Minibinder design against a DUF2591 domain-containing protein

A tryptophan on a β-strand is the landmark of this site on the target, a DUF2591 domain-containing protein from Bacillales. All structures and binding effects here are computed, so they are plausible but unmeasured.

Target: MKTPNYHDFYPKELIAIGVDDLITLKESDTYNPYSPSTHWLIAVEGVQLPQPKIYYHWKVSVYPANSEGDFNWQKPYYCSAPMKLIDHAITLASSLAASSIKDELTSAALLEKIS

Starting binder: SSSISEQAARLRAKAKSLPPKKQKRALDMIDEIEKRLKGKKFDFSFFLMLLNDDDDDDDDDSFVLTAVAQPLDN

Backbone model:
């Protein structure tokens, strides 16, 4: 299986999905009932744009991960628009992480989409 | 918890195992991270994640440089 596993690159425990967030996640297109999600993986990712290919933008992606550390990198629960400055991506990722501890990640992600 | 210079050195070492086209793209990203984050305090760890996409000749998805965010515990 070619699914990445966050244990290969992140030795700490991720933030557990809260009860209200899990309910919302189960209703989304990204939920896999055959491999139940247990944690949020919140990532700042470097993106090389197709054109022009000589510079990079940054984005924030939020992935549900299962108890074995697997996640589907092709189907994030939330994916931000690209940002030119990594500083902005770090700020957004930190805000989403704080919300996830409060069982408010899905609410925060929705607000980011409509703002 | 390591400095951005220590992380950049680790990332460059791992990037050397990539094919030349992918290696160049990874090194460019690592240079940007070090330049932008030098001297800043942050609680992020950067990792080079190799992603296998379909068999088409689209090499835009061959790797992603990823940092995992953790909330500060106040």
């Amino acid at each position: 299986m070619k699914t990445p596993n966050y244990h290969d690159f992140y030795p700490k425990e991720l933030i557990a999905i809260g009860v209200d967030d899990l309910i919302t996640l189960k209703e989304s297109d990204t939920y896999n009932p055959y491999s139940p999600s247990t944690h949020w993986l919140i990532a700042v990712e470097g993106v090389q744009l197709p054109q022009p290919k000589i510079y990079y933008h940054w984005k924030v992606s939020v992935y549900p991960a299962n108890s074995e550390g697997d996640f589907n990198w092709q189907k994030p629960y939330y994916c931000s628009a690209p940002m030119k400055l990594i500083d902005h991506a770090i700020t957004l990722a930190s805000s989403l992480a704080a919300s996830s501890i409060k069982d408010e990640l899905t609410s925060a992600a929705l607000l980011e989409k409509i703002s | 918890s390591s400095s951005i210079s220590e992380q950049a050195a680790r990332l460059r070492a791992k990037a050397k195992s990539l094919p030349p086209k992918k290696q160049k793209r990874a090194l460019d990203m690592i240079d940007e991270i070090e330049k932008r984050l030098k001297g800043k305090k942050f609680d992020f760890s950067f990792f080079l994640m190799l992603l296998n996409d379909d068999d088409d000749d689209d090499d835009d998805d061959s790797f992603v440089l990823t940092a995992v965010a953790q909330p500060l515990d106040n």

The binder's second helix lies against that tryptophan, target W58, and nearby Y56 and I86. Its first strand covers target F9 and Y10, and its second pairs with the target's strand at I42, V44 and G46. Each variant alters the binder and is compared with the working design, the best so far.

Problem. What do E32L, F44I, D59K and A67I do together?

Solution. The predicted effect is negative, and no reliable pose emerges. Previously, binder F44 packs against target V44 and I90, and binder A67 hydrogen-bonds to V44, backbone to backbone. Without a pose, the cause stays unclear.

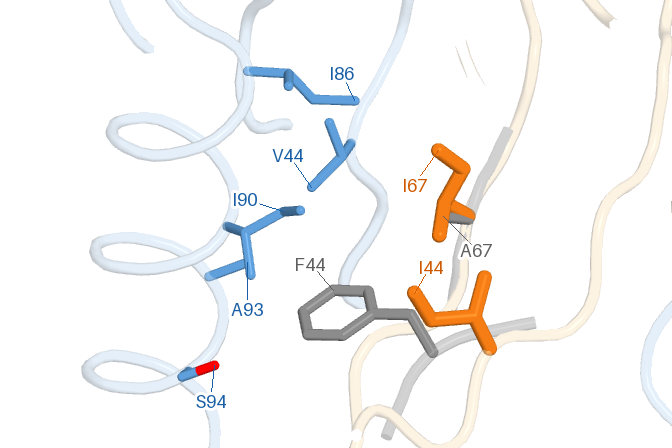
A67I and F44I near target V44 and I90, with old side chains gray, new ones orange and target residues blue. Throughout, dashed lines are the polar contacts of just the one model drawn; the discussion ignores those that don't recur across predictions.

Problem. How does R25L, in the second helix, fare?

Solution. It is predicted to bind more tightly and becomes the working design. Leucine gives up a backbone hydrogen bond to target Y56 but packs against Q48, I54 and Y56, a largely nonpolar patch that probably suits an uncharged side chain. Binder E32 also gains hydrogen bonds to target Y56 and W58.

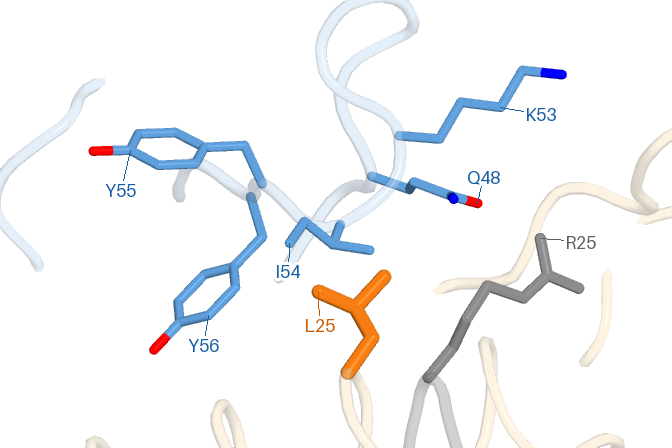
R25L beside target Q48, I54 and Y56.

Problem. What follows from L51D, S62D, V64K and T66V, all on strands?

Solution. The variant outperforms in silico, and all four replacements are kept. Binder position 51 releases target W73, while K64 shifts from target E45 onto that ring. D62 makes no lasting contact, and V66 only grazes the target. Lysine's long stem may suit tryptophan, but no replacement is isolated.

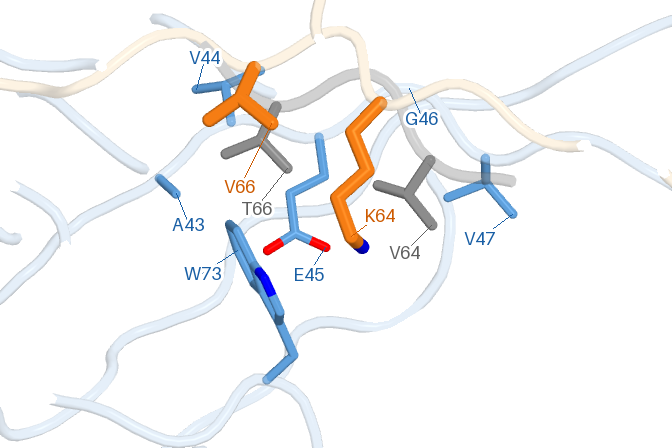
T66V and V64K near target A43, E45 and W73.

Problem. How do the strand replacements F47N, F63Y and K64F compare?

Solution. They are predicted to destabilize the complex. Binder N47 keeps target F9 but loses Y10, Y63 loses the backbone hydrogen bond to target Q48, and F64 leaves target W73. Any of these losses could matter.

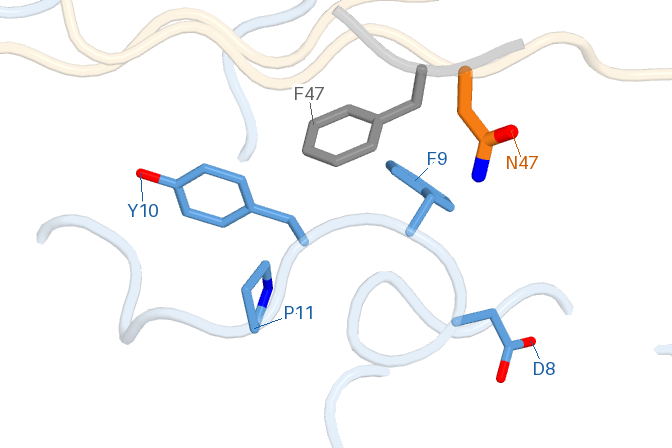
F47N beside target F9 and Y10.

Problem. What does D62L do on the second strand?

Solution. This variant is predicted to bind more weakly. The aspartate has no stable partner, and leucine merely brushes target Q74, while binder F63 stops packing on target Q48. An exposed position may favor a polar residue.

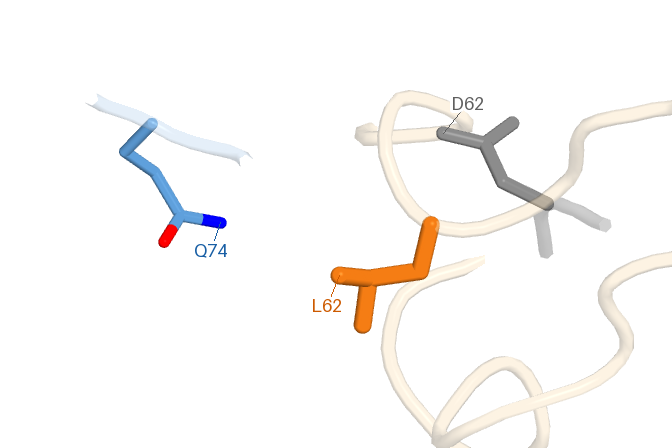
D62L near target Q74, with the old binder overlaid on the new pose.

Problem. What comes of D43E, D62M, A69L and P71Y?

Solution. The predicted effect is strongly negative. Binder E43 gains a salt bridge to target K12, and M62 reaches target Q48 and P50. However, L69 packs on target V44 and I90 instead of I42 and A93, and Y71 loses proline's contacts with target I15 and I101. The larger side chains may fit this end poorly.

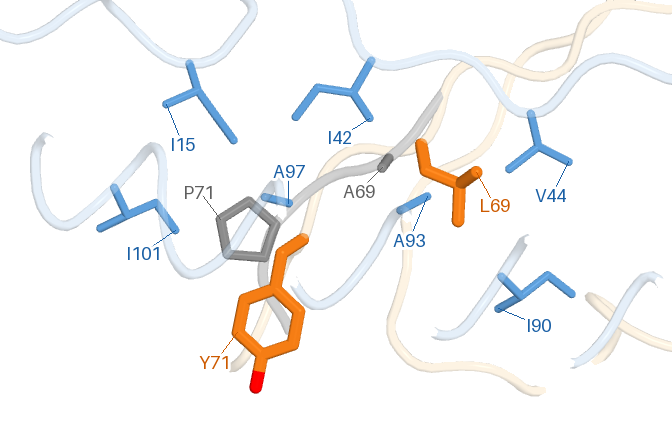
A69L and P71Y near target I15, I42, I90 and I101.

Problem. How do K22F, L25K, M29Q and F47A perform?

Solution. They underperform badly in silico. Binder F22 loses the hydrogen bond to target Q48, although K25 makes one. Binder Q29 retains target Y56 but not G46 or W58, and A47 loses target Y10. Reduced nonpolar packing is a likely cost.

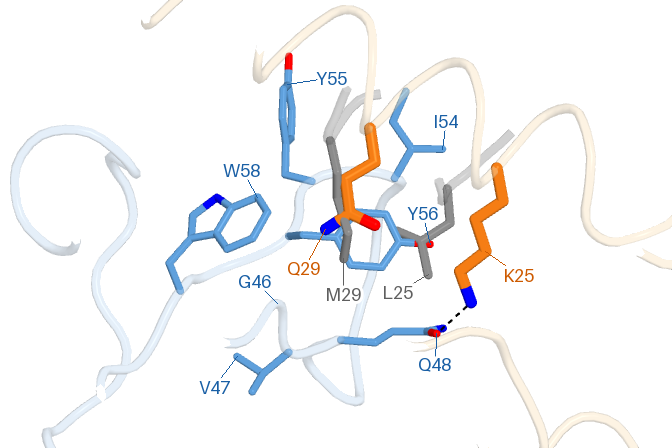
M29Q and L25K near target Q48, Y56 and W58.

Problem. What is the effect of L65E, on the second strand?

Solution. It is predicted to destabilize the complex, and the binder adopts a different pose. Leucine packs on target W58 and pairs its backbone with G46, whereas glutamate ends up grazing target M1. Burying a charge in the original spot is probably costly.

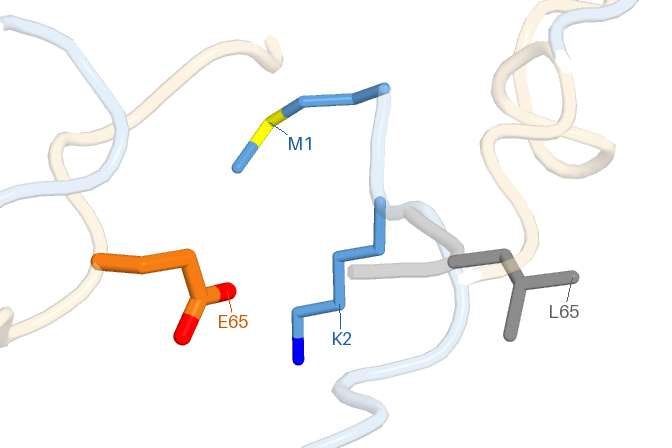
L65E near target M1 and K2, with the old binder overlaid on the new pose.

Problem. What happens with M49F, A69V and Q70T?

Solution. The variant is predicted to bind more tightly and becomes the working design. Binder F49 keeps methionine's partners, target F9 and W73, now with a ring among rings. Binder V69 stays paired with target I42, trades A93 for A97 and adds a backbone hydrogen bond to Y10. Binder T70 leaves target Y10 and E13 for K12. Elsewhere, binder K64 forms a salt bridge with target E45, and D62 hydrogen-bonds to target Q48. Credit belongs to the set.

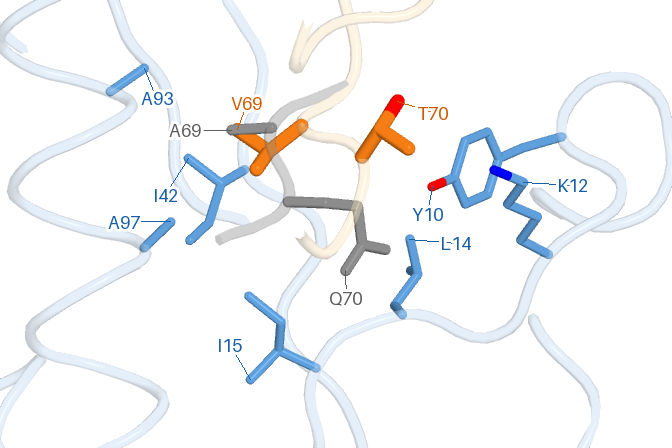
A69V and Q70T near target Y10, K12, I42 and A97.

Problem. Where does D28A, in the second helix, lead?

Solution. The predicted effect is about neutral, and D28 stays. Aspartate hardly meets target Y56, and alanine bonds to it through the backbone, so this side chain seems to contribute little.

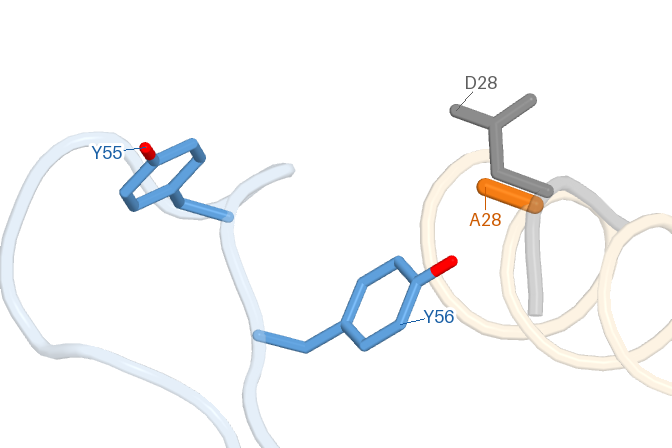
D28A beside target Y55 and Y56.

Problem. How does I33M, in the same helix, fare?

Solution. It underperforms in silico. Isoleucine touches both target W58 and I86, but methionine keeps only I86. A branched shape apparently fills this space better.

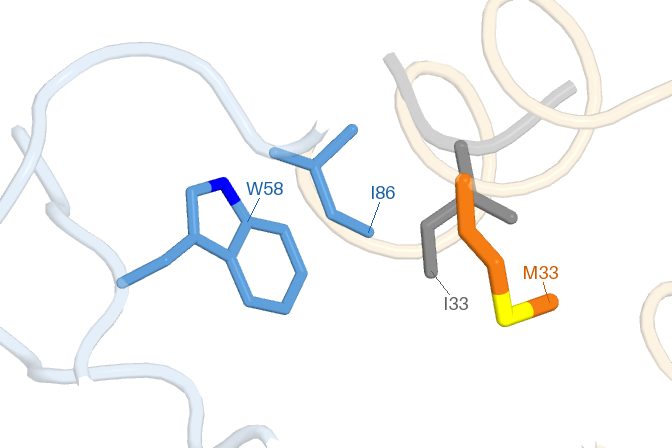
I33M beside target W58 and I86.

Problem. What do E32Q, F46L, F49L and V68I do together?

Solution. Weaker binding is predicted. Binder Q32 loses glutamate's hydrogen bonds to target Y56, W58 and the I86 backbone. Binder L46 releases target I86, L49 loses target F9, and I68 exchanges target Y10 for F9. Even conservative replacements shed contacts, though their individual costs are unknown.

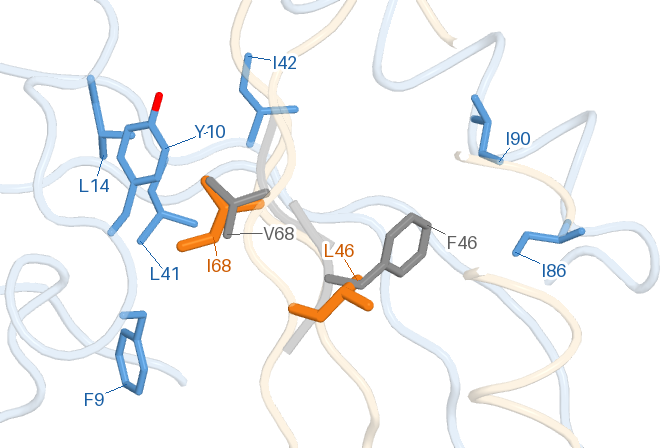
V68I and F46L near target F9, Y10, L41 and I86.

Problem. What does the loop replacement F42M change?

Solution. Predicted binding is essentially unchanged, and F42 stays. Methionine reaches target S94 where phenylalanine has no steady contact, but this peripheral touch appears to add little.

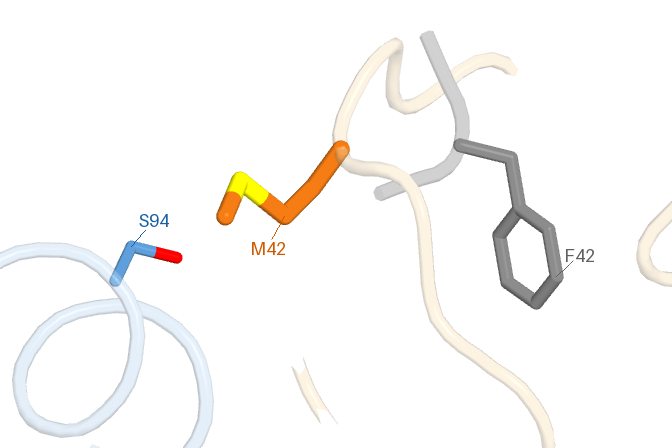
F42M beside target S94.

Problem. What results from L25E, E32V, L65A and A67M?

Solution. They are predicted to destabilize the complex greatly, and the pose shifts. Binder positions 25 and 32 lose their contacts, including target Y56, and A65 loses target W58. Binder M67 packs against target V44, W58 and I86, perhaps crowding the helix. The backbone bonds at 65 and 67 survive, so pairing alone seems insufficient.

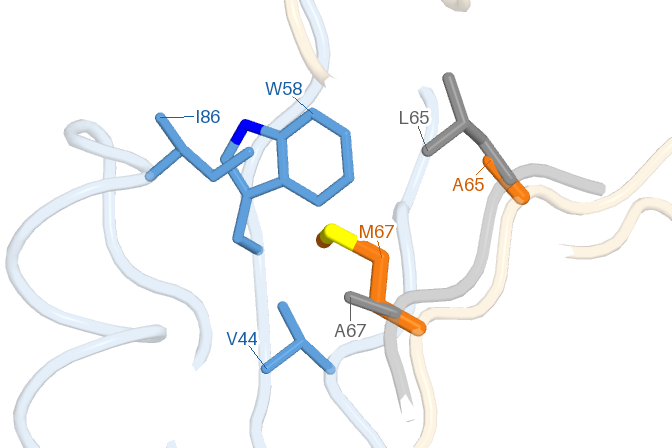
A67M and L65A near target V44, W58 and I86.

Problem. How does M29R, in the second helix, compare?

Solution. The predicted effect is negative. Like glutamine earlier, arginine keeps target Y56 but loses G46 and W58, and binder L25 also slips off target Q48 and Y56. The spot seems to favor a nonpolar chain.

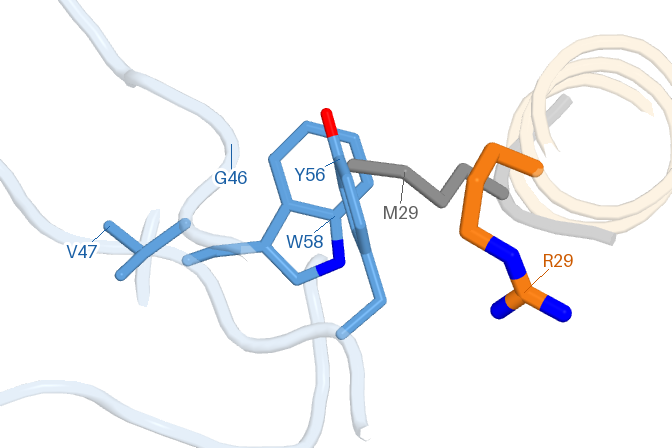
M29R near target G46, Y56 and W58.

Problem. What follows from L25A, F49L and K64N?

Solution. The variant is predicted to bind more weakly. Binder A25 keeps target Q48 but loses Y55 and Y56, and N64 loses both target W73 and the E45 salt bridge. Binder L49 retains target F9 and W73. Shorter reach may explain the decline.

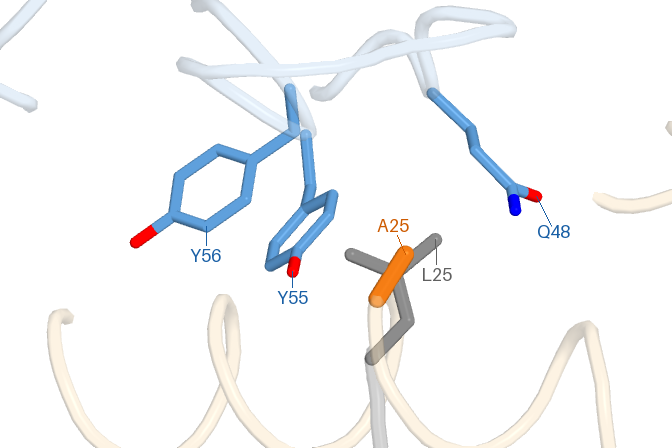
L25A beside target Q48, Y55 and Y56.

The best design overall carries R25L, M49F, L51D, S62D, V64K, T66V, A69V and Q70T. It far outperforms the start in silico, with a confidently modelled interface.

Final binder: SSSISEQAARLRAKAKSLPPKKQKLALDMIDEIEKRLKGKKFDFSFFLFLDNDDDDDDDDDDFKLVAVVTPLDN

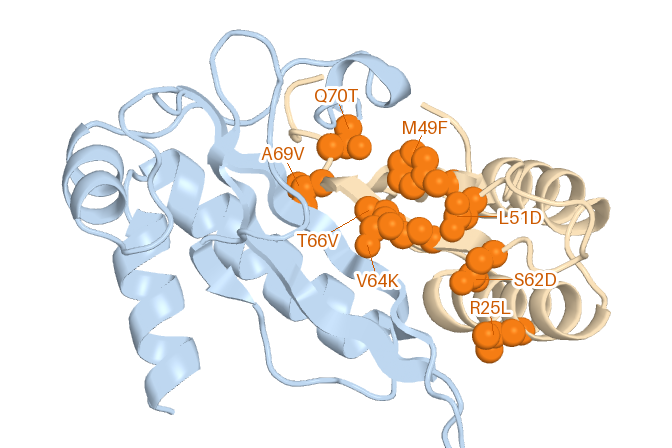
The final complex, with the target pale blue, the binder pale orange and changed side chains as orange spheres.

The predictions favor a binder whose residues 65, 67 and 69 pair with target G46, V44 and I42, with nonpolar packing alongside. Around target Y56 and W58, single replacements support binder L25, M29, I33 and L65. Grouped replacements suggest, less firmly, a hydrogen-bonding glutamate at binder position 32, aromatics at 47 and 49 against target F9, Y10 and W73, lysine at 64 for target E45 and W73, and compact side chains at 67 and 69. They disfavor charge at binder positions 25, 29 and 65, leucine at 62, and probably extra bulk along the paired strand.